Engineer: The binder covers a mostly helical, hydrophobic surface of a DUF3817 domain-containing protein from Segniliparus, with charged side chains at either end.

The target sequence is MTEPPPSRRFTPAQILAALRRFQVMAWATGVWLLVLTAEVAYHYLVIPHFGGVRPSWAKYIGVAHGWFYFIYLITALDLSLKARFQPKRTLVTLIAGTVPFLSFIIERKRTREVRSSIAGAHAETAL

The starting design, an 82-residue minibinder, is EEEEEEEEEDEKRIKAYKKIIKSIISTLKAMRKINKKLIKKLKKRKGKNKKEVDEEIDAIKFFDAGNKGAIIGLIKILKELN

Computed backbone of the complex, before any changes:
């Protein structure tokens, strides 16, 4: 089978590298979102009922999540461009980083889609 | 014809990505303007101790640095699409 010379196609290795970067950031962002959720619960549920002092550094937890999300956004766009995802799927992926647990689910889904695409292409070539 | 159809579909996809990226950049730039306004307000505020005000300003500055970094990364991606 003869393909025309690709001007914007990426190799499976390049796509897998982008996938790895996305996976790392999806988990970092998701874990930090859980930390943020715990801090919010401490601030609004524990302190009013049982007393305590909100640490001065606690306000930075939400800001740090913003930093992780922005990096996640970059890696998600990078993967989407290389893997040629439809813009609708890309939007879902970007939104997933703002919802607890959803980033983990979406990461697994995108990983499965990329690996299936590469595996299908490899099997076709082998025959 | 198949090559032309694929190229046309790819252009449509890239156009949609550019629109999404430009919208996010615009939002981040607006957030940076709000950050600057909040810092100015905090510097002029009376009735709060100086340490608490400085901590709030530092948190806003840290957030704003994230906004700047995101804009730079998105502009780089946008240039790669041209």
């Amino acid at each position: 089978m003869t393909e025309p010379p690709p001007s914007r196609r990426f190799t499976p290795a390049q796509i897998l590298a982008a996938l790895r970067r996305f996976q790392v950031m999806a988990w970092a962002t998701g874990v930090w979102l859980l930390v943020l959720t715990a801090e919010v619960a401490y601030h609004y549920l524990v302190i009013p009922h049982f007393g305590g002092v909100r640490p001065s550094w606690a306000k930075y937890i939400g800001v740090a999540h913003g930093w992780f999300y922005f990096i996640y956004l970059i890696t998600a766009l990078d993967l989407s461009l290389k893997a040629r995802f439809q813009p609708k799927r890309t939007l879902v992926t970007l939104i997933a980083g703002t919802v607890p647990f959803l980033s983990f689910i979406i990461e697994r889904k995108r990983t499965r889609e990329v690996r299936s695409s590469i595996a299908g292409a490899h099997a076709e070539t082998a025959l | 014809e198949e090559e032309e159809e694929e190229e046309e579909e790819d252009e449509k996809r890239i156009k949609a990505y550019k629109k999404i990226i430009k919208s996010i950049i615009s939002t981040l730039k607006a957030m940076r303007k709000i950050n600057k306004k909040l810092i100015k307000k905090l510097k002029k505020r009376k009735g709060k101790n100086k340490k608490e005000v400085d901590e709030e300003i530092d948190a806003i500055k840290f957030f704003d640095a994230g906004n700047k970094g995101a804009i730079i990364g998105l502009i780089k991606i946008l240039k790669e699409l041209n």

How do they meet?

Analyst: Binder helix 1 lies mainly along the target from Leu73 to Leu91, including the loop around Arg84, while helix 2 runs from target Lys59 past Trp67 and Phe70 to Leu81. None of these binders has been made or assayed, so every structure and binding effect is a prediction.

Engineer: What does Ile24→Pro/Gly73→Val do to the binder?

Analyst: The pair is computed to be unfavorable, and the candidate has no reliable placement on the target. In the starting design, Ile24 in helix 1 rests against target Leu73, and Gly73 in helix 2 grazes target Ile74. Proline may distort the helix, or valine may crowd its neighbors, but the effects cannot be separated.

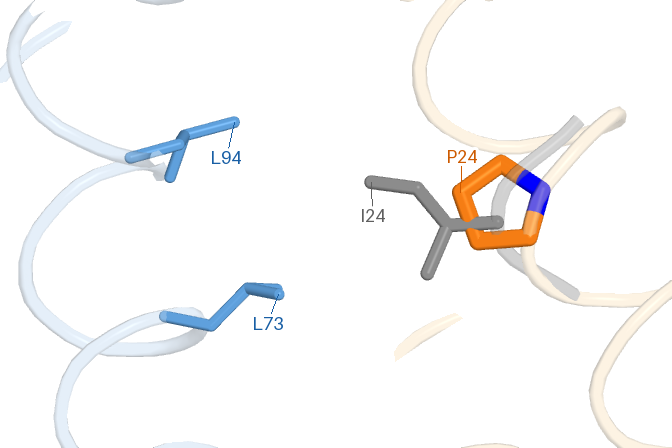
Binder Ile24→Pro near target Leu73 and Leu94, with the candidate laid onto the earlier design's pose, the old side chain gray, the new one orange and target residues blue. In every panel, a dashed line is a polar contact in that particular model; the description keeps to bonds found in a majority of the models.

Engineer: What about Ile77→Val in helix 2?

Analyst: That is computed to be unfavorable. Binder Ile77 leans on target Ile74, and with valine the binding arrangement becomes uncertain. Valine is just one carbon smaller, so the contact may depend on isoleucine's reach.

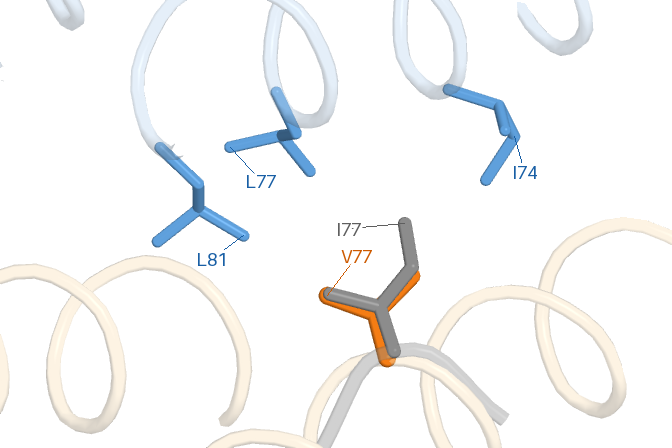
Binder Ile77→Val with target Ile74, Leu77 and Leu81.

Engineer: And Gly66→Pro, in the same helix?

Analyst: This replacement is computed to be unfavorable, with no dependable model of the complex. Binder Gly66 lightly brushes target Trp67 and Phe70. Those rings may leave little room for a side chain, and proline also restricts the backbone.

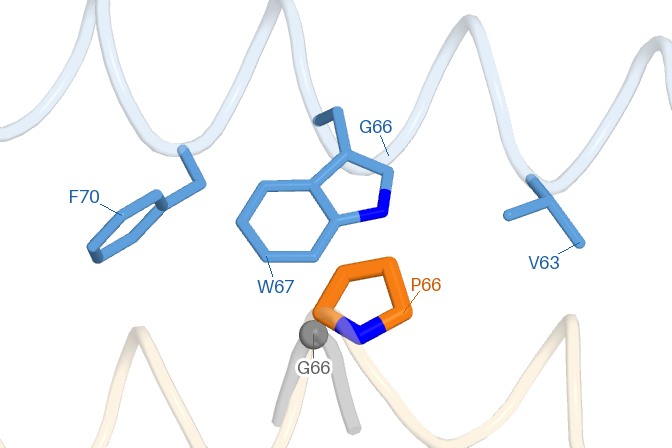
Binder Gly66→Pro with target Val63, Gly66, Trp67 and Phe70.

Engineer: How does Glu56→Asn fare?

Analyst: It is computed to be neutral, so the starting design remains the current lead. Binder Glu56, in helix 2, hardly meets target Lys59, whereas asparagine hydrogen-bonds to it. Binder Glu6 also gains a salt bridge to target Arg84. Such peripheral polar contacts may add little because water competes for them.

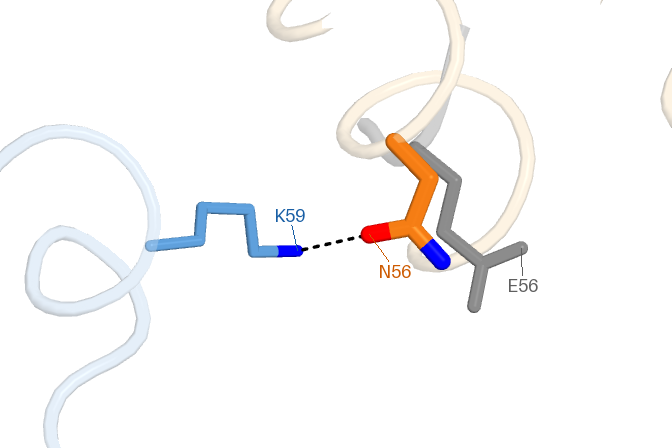
Binder Glu56→Asn beside target Lys59.

Engineer: Suppose helix 2 takes Leu74→Tyr/Leu81→Tyr.

Analyst: Together they are computed to be unfavorable, and the binder's position is left in doubt. Binder Leu74 sits against target Leu73 and Ile74, and binder Leu81 against the target's own Leu81. A larger ring with a polar hydroxyl may fit these aliphatic patches poorly, though either replacement could be responsible.

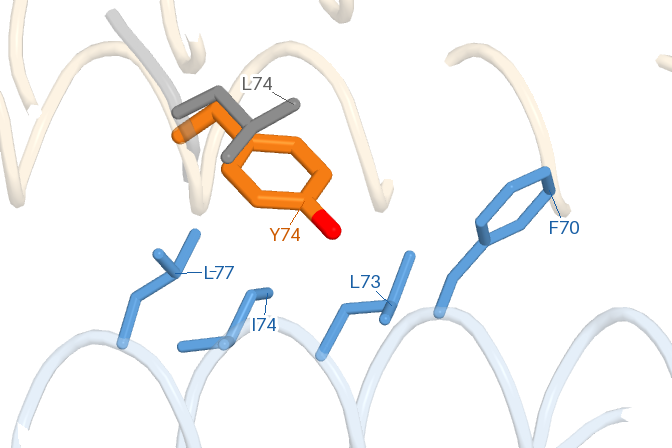
Binder Leu74→Tyr with target Phe70, Leu73, Ile74 and Leu77.

Engineer: What happens with Ile21→Lys in helix 1?

Analyst: Lysine there is computed to be unfavorable, and no trustworthy bound structure emerges. Binder Ile21 makes only glancing contact with target Leu77, but a charge facing that nonpolar surface could be costly. The isoleucine may also support the binder's own fold.

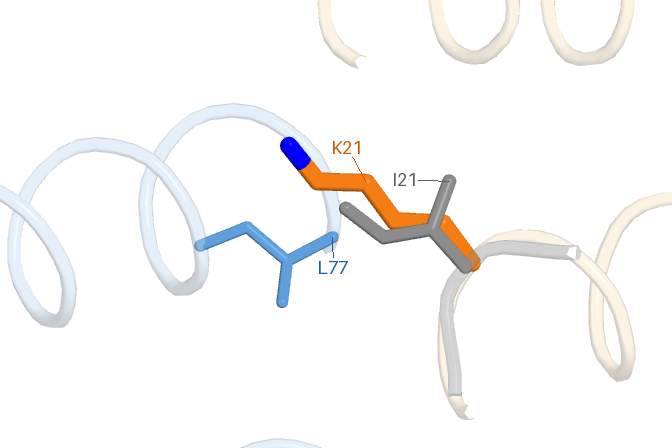
Binder Ile21→Lys beside target Leu77.

Engineer: How about Asn67→Leu in helix 2?

Analyst: This is computed to be strongly favorable, and the candidate becomes the current lead. Both side chains lie against target Phe70, but leucine offers the ring a hydrocarbon surface in place of a polar amide. That match, along with leucine's preference for helices, plausibly explains the gain. Elsewhere, binder Tyr17 trades its hydrogen bond to the target Ser80 backbone for one to Thr90, and binder Leu28 loosens from Phe70.

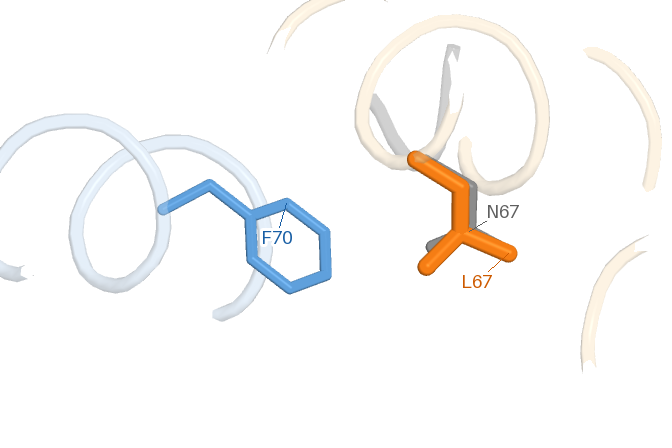
Binder Asn67→Leu beside target Phe70.

Engineer: With Leu67 in place, what does Ala65→Pro do?

Analyst: The effect is computed to be negligible, and the replacement is not kept. Proline retains the alanine's contact with target Trp67, while binder Leu28 regains target Phe70 and binder Phe63 reaches target Gly66. This spot in helix 2 apparently tolerates a compact ring.

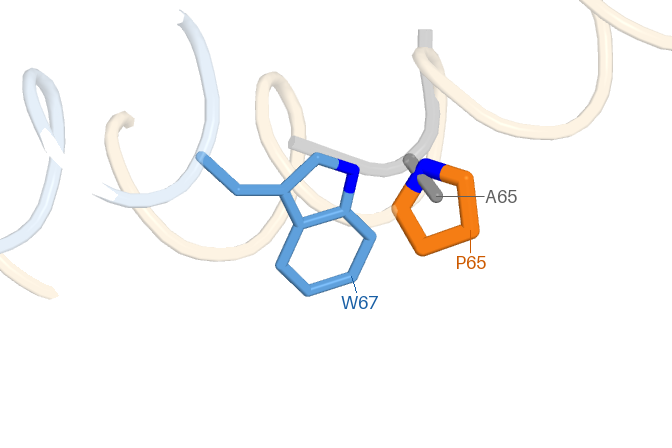
Binder Ala65→Pro beside target Trp67.

Engineer: And Ile24→Thr/Ala65→Arg?

Analyst: That combination is computed to be highly unfavorable, with no convincing placement of the binder. In the current lead, Ile24 skims target Leu73 and Leu94, and Ala65 touches target Trp67. Threonine brings a hydroxyl to a nonpolar patch, and arginine puts a long, charged chain where small residues fit. Either could account for the loss.

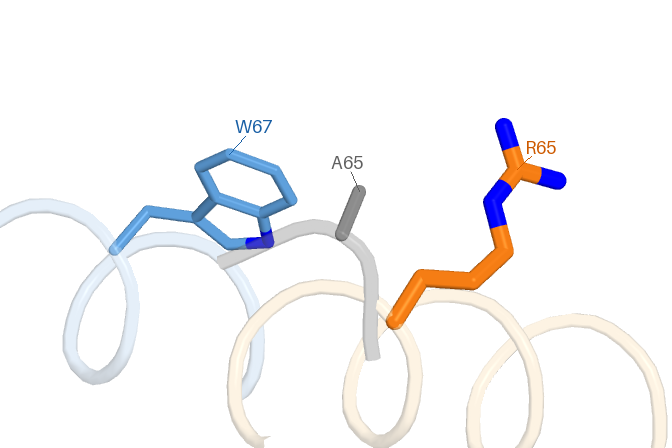
Binder Ala65→Arg beside target Trp67.

Engineer: What comes of Arg13→Trp/Ala16→Tyr in helix 1?

Analyst: A large change, computed to be unfavorable. Binder Arg13 lies against target Arg84 and Pro87, and binder Ala16 also meets Pro87. Tryptophan would remove the pairing of like charges with Arg84, yet the candidate has no well-defined bound position. Two bulky rings may be more than this loop can accommodate.

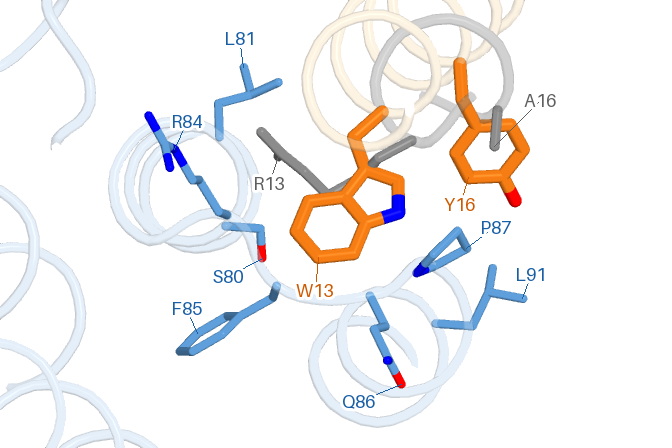
Binder Arg13→Trp/Ala16→Tyr with target Ser80, Leu81, the Arg84 to Pro87 stretch and Leu91.

Engineer: How does Leu28→Phe/Gly73→Ala compare with the current lead?

Analyst: It is computed to be favorable and takes over as the current lead. In helix 1, Leu28 only grazes target Phe70, whereas phenylalanine settles against both Phe70 and Leu73. In helix 2, alanine firms up the glycine's faint contact with target Ile74. Both seem to fill spare space, so neither gets sole credit. Binder Tyr17 also recovers its bond to the target Ser80 backbone, while binder Ala65 leaves target Trp67.

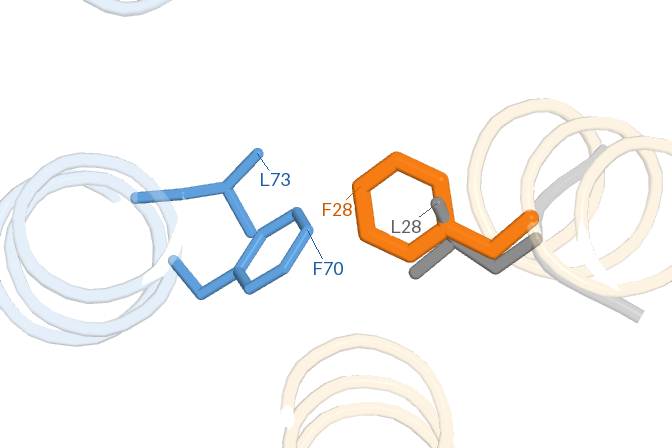
Binder Leu28→Phe with target Phe70 and Leu73.

Engineer: Building on that, what about Gly66→Leu?

Analyst: Leucine is computed to be strongly unfavorable, and the modelled complex becomes unreliable. Binder Gly66 still passes close to target Trp67 and Phe70. Leucine suits helices and aromatic neighbors, so lack of room is the likelier explanation.

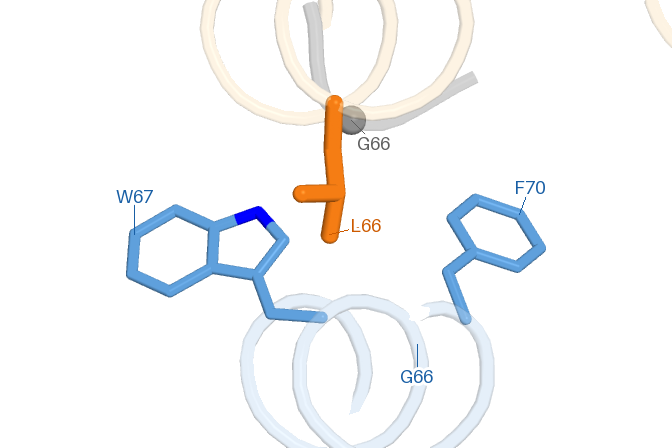
Binder Gly66→Leu with target Gly66, Trp67 and Phe70.

Engineer: What does Gly66→Pro do in the current lead?

Analyst: Here it is computed to be very unfavorable. The model does place proline against target Trp67 and Phe70, where glycine has little contact, and binder Ala65 returns to Trp67. However, binder Ile77 loses target Ile74. Making room for the ring may shift helix 2, so closer local contact need not improve the whole interface.

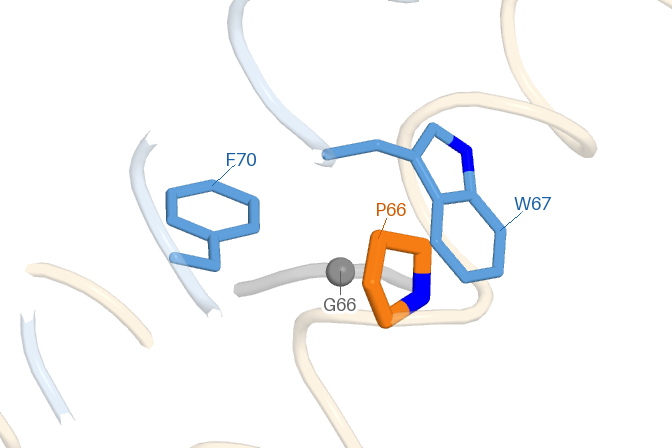
Binder Gly66→Pro with target Trp67 and Phe70.

Engineer: And the pair Ile21→Leu/Gly66→Pro?

Analyst: By a wide margin, it is computed to be unfavorable, with no credible bound arrangement. Binder Ile21 now rests on target Leu77, and Gly66 still skirts target Trp67 and Phe70. Since the proline alone causes a large loss, this says little about leucine at position 21.

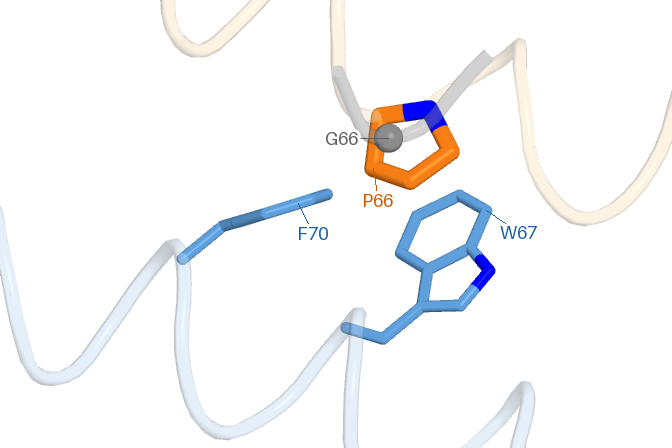
Binder Gly66→Pro, from the paired replacement, beside target Trp67 and Phe70.

Engineer: What about Ala59→Val/Glu80→Tyr in helix 2?

Analyst: These are computed to make little difference, so the current lead stands. Valine meets target Lys59 and Tyr60 just as alanine does. Binder Glu80 has no lasting target contact, while tyrosine forms a hydrogen bond involving backbone with target Arg8. Meanwhile, binder Ile14 loses Arg8 and binder Tyr17 loses its bond to target Thr90, so gains and losses may cancel.

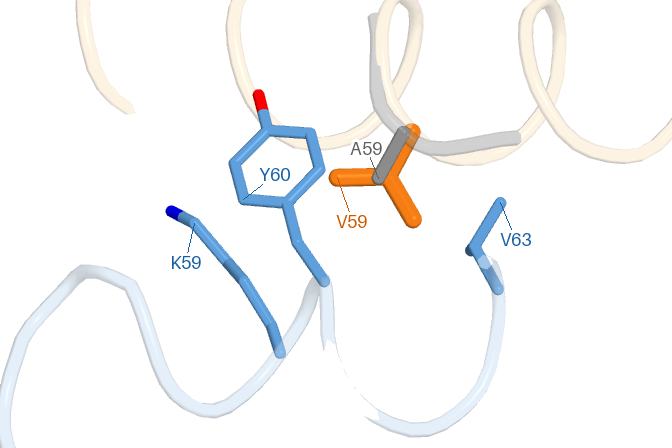
Binder Ala59→Val with target Lys59, Tyr60 and Val63.

Engineer: How does Tyr17→His/Phe62→Leu turn out?

Analyst: The candidate is computed to be favorable, and both replacements are kept. In helix 1, histidine preserves tyrosine's contacts with target Leu81 and Pro87 and its hydrogen bond to Thr90, but gives up the backbone bonds to Ser80 and Phe85. In helix 2, leucine lies against target Tyr60 instead of Val63 and Trp67, though a backbone hydrogen bond with Trp67 persists. Binder Arg13 also loses target Pro87. These contacts do not explain the gain, and neither replacement is assessed alone.

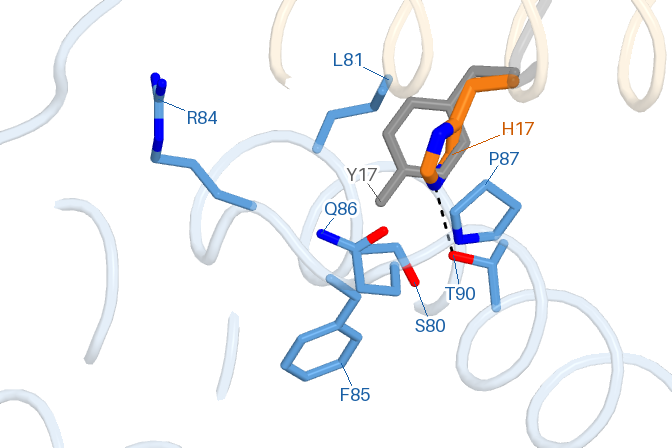
Binder Tyr17→His with target Ser80, Leu81, the Arg84 to Pro87 stretch and Thr90.

Engineer: Which design is best overall?

Analyst: That last candidate, which carries Tyr17→His/Leu28→Phe/Phe62→Leu/Asn67→Leu/Gly73→Ala. It is computed to be far more favorable than the start, with a confidently predicted interface.

Its sequence is EEEEEEEEEDEKRIKAHKKIIKSIISTFKAMRKINKKLIKKLKKRKGKNKKEVDEEIDAIKLFDAGLKGAIIALIKILKELN

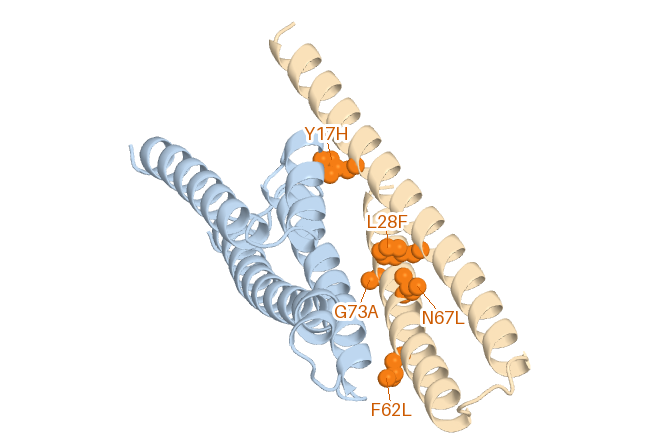
The whole final complex, with the target pale blue, the binder pale orange and side chains that differ from the start as orange spheres.

Engineer: So what does this target want from a binder?

Analyst: The predictions favor closely fitted nonpolar side chains around target Phe70, Leu73 and Ile74. Leucine at binder position 67 has the clearest support, with Phe28 and Ala73 supported as a pair. Binder Ile21, Ile24, Leu74, Ile77 and Leu81 extend that hydrophobic face, while binder Gly66 appears to need its lack of a side chain.

Toward the ends, the predictions favor binder His17, bonded to target Thr90, together with binder Leu62 against target Tyr60. Binder Asp10 and Glu55 keep salt bridges to target Arg84 and Lys59, but extra polar contacts at the rim bring no clear computed benefit.

On the binder, the predictions argue against leucine or proline at 66, lysine at 21 and shortening Ile77 to valine. From paired replacements only, they also discourage large aromatics at 13 and 16 or at 74 and 81, proline at 24 with valine at 73, and threonine at 24 with arginine at 65.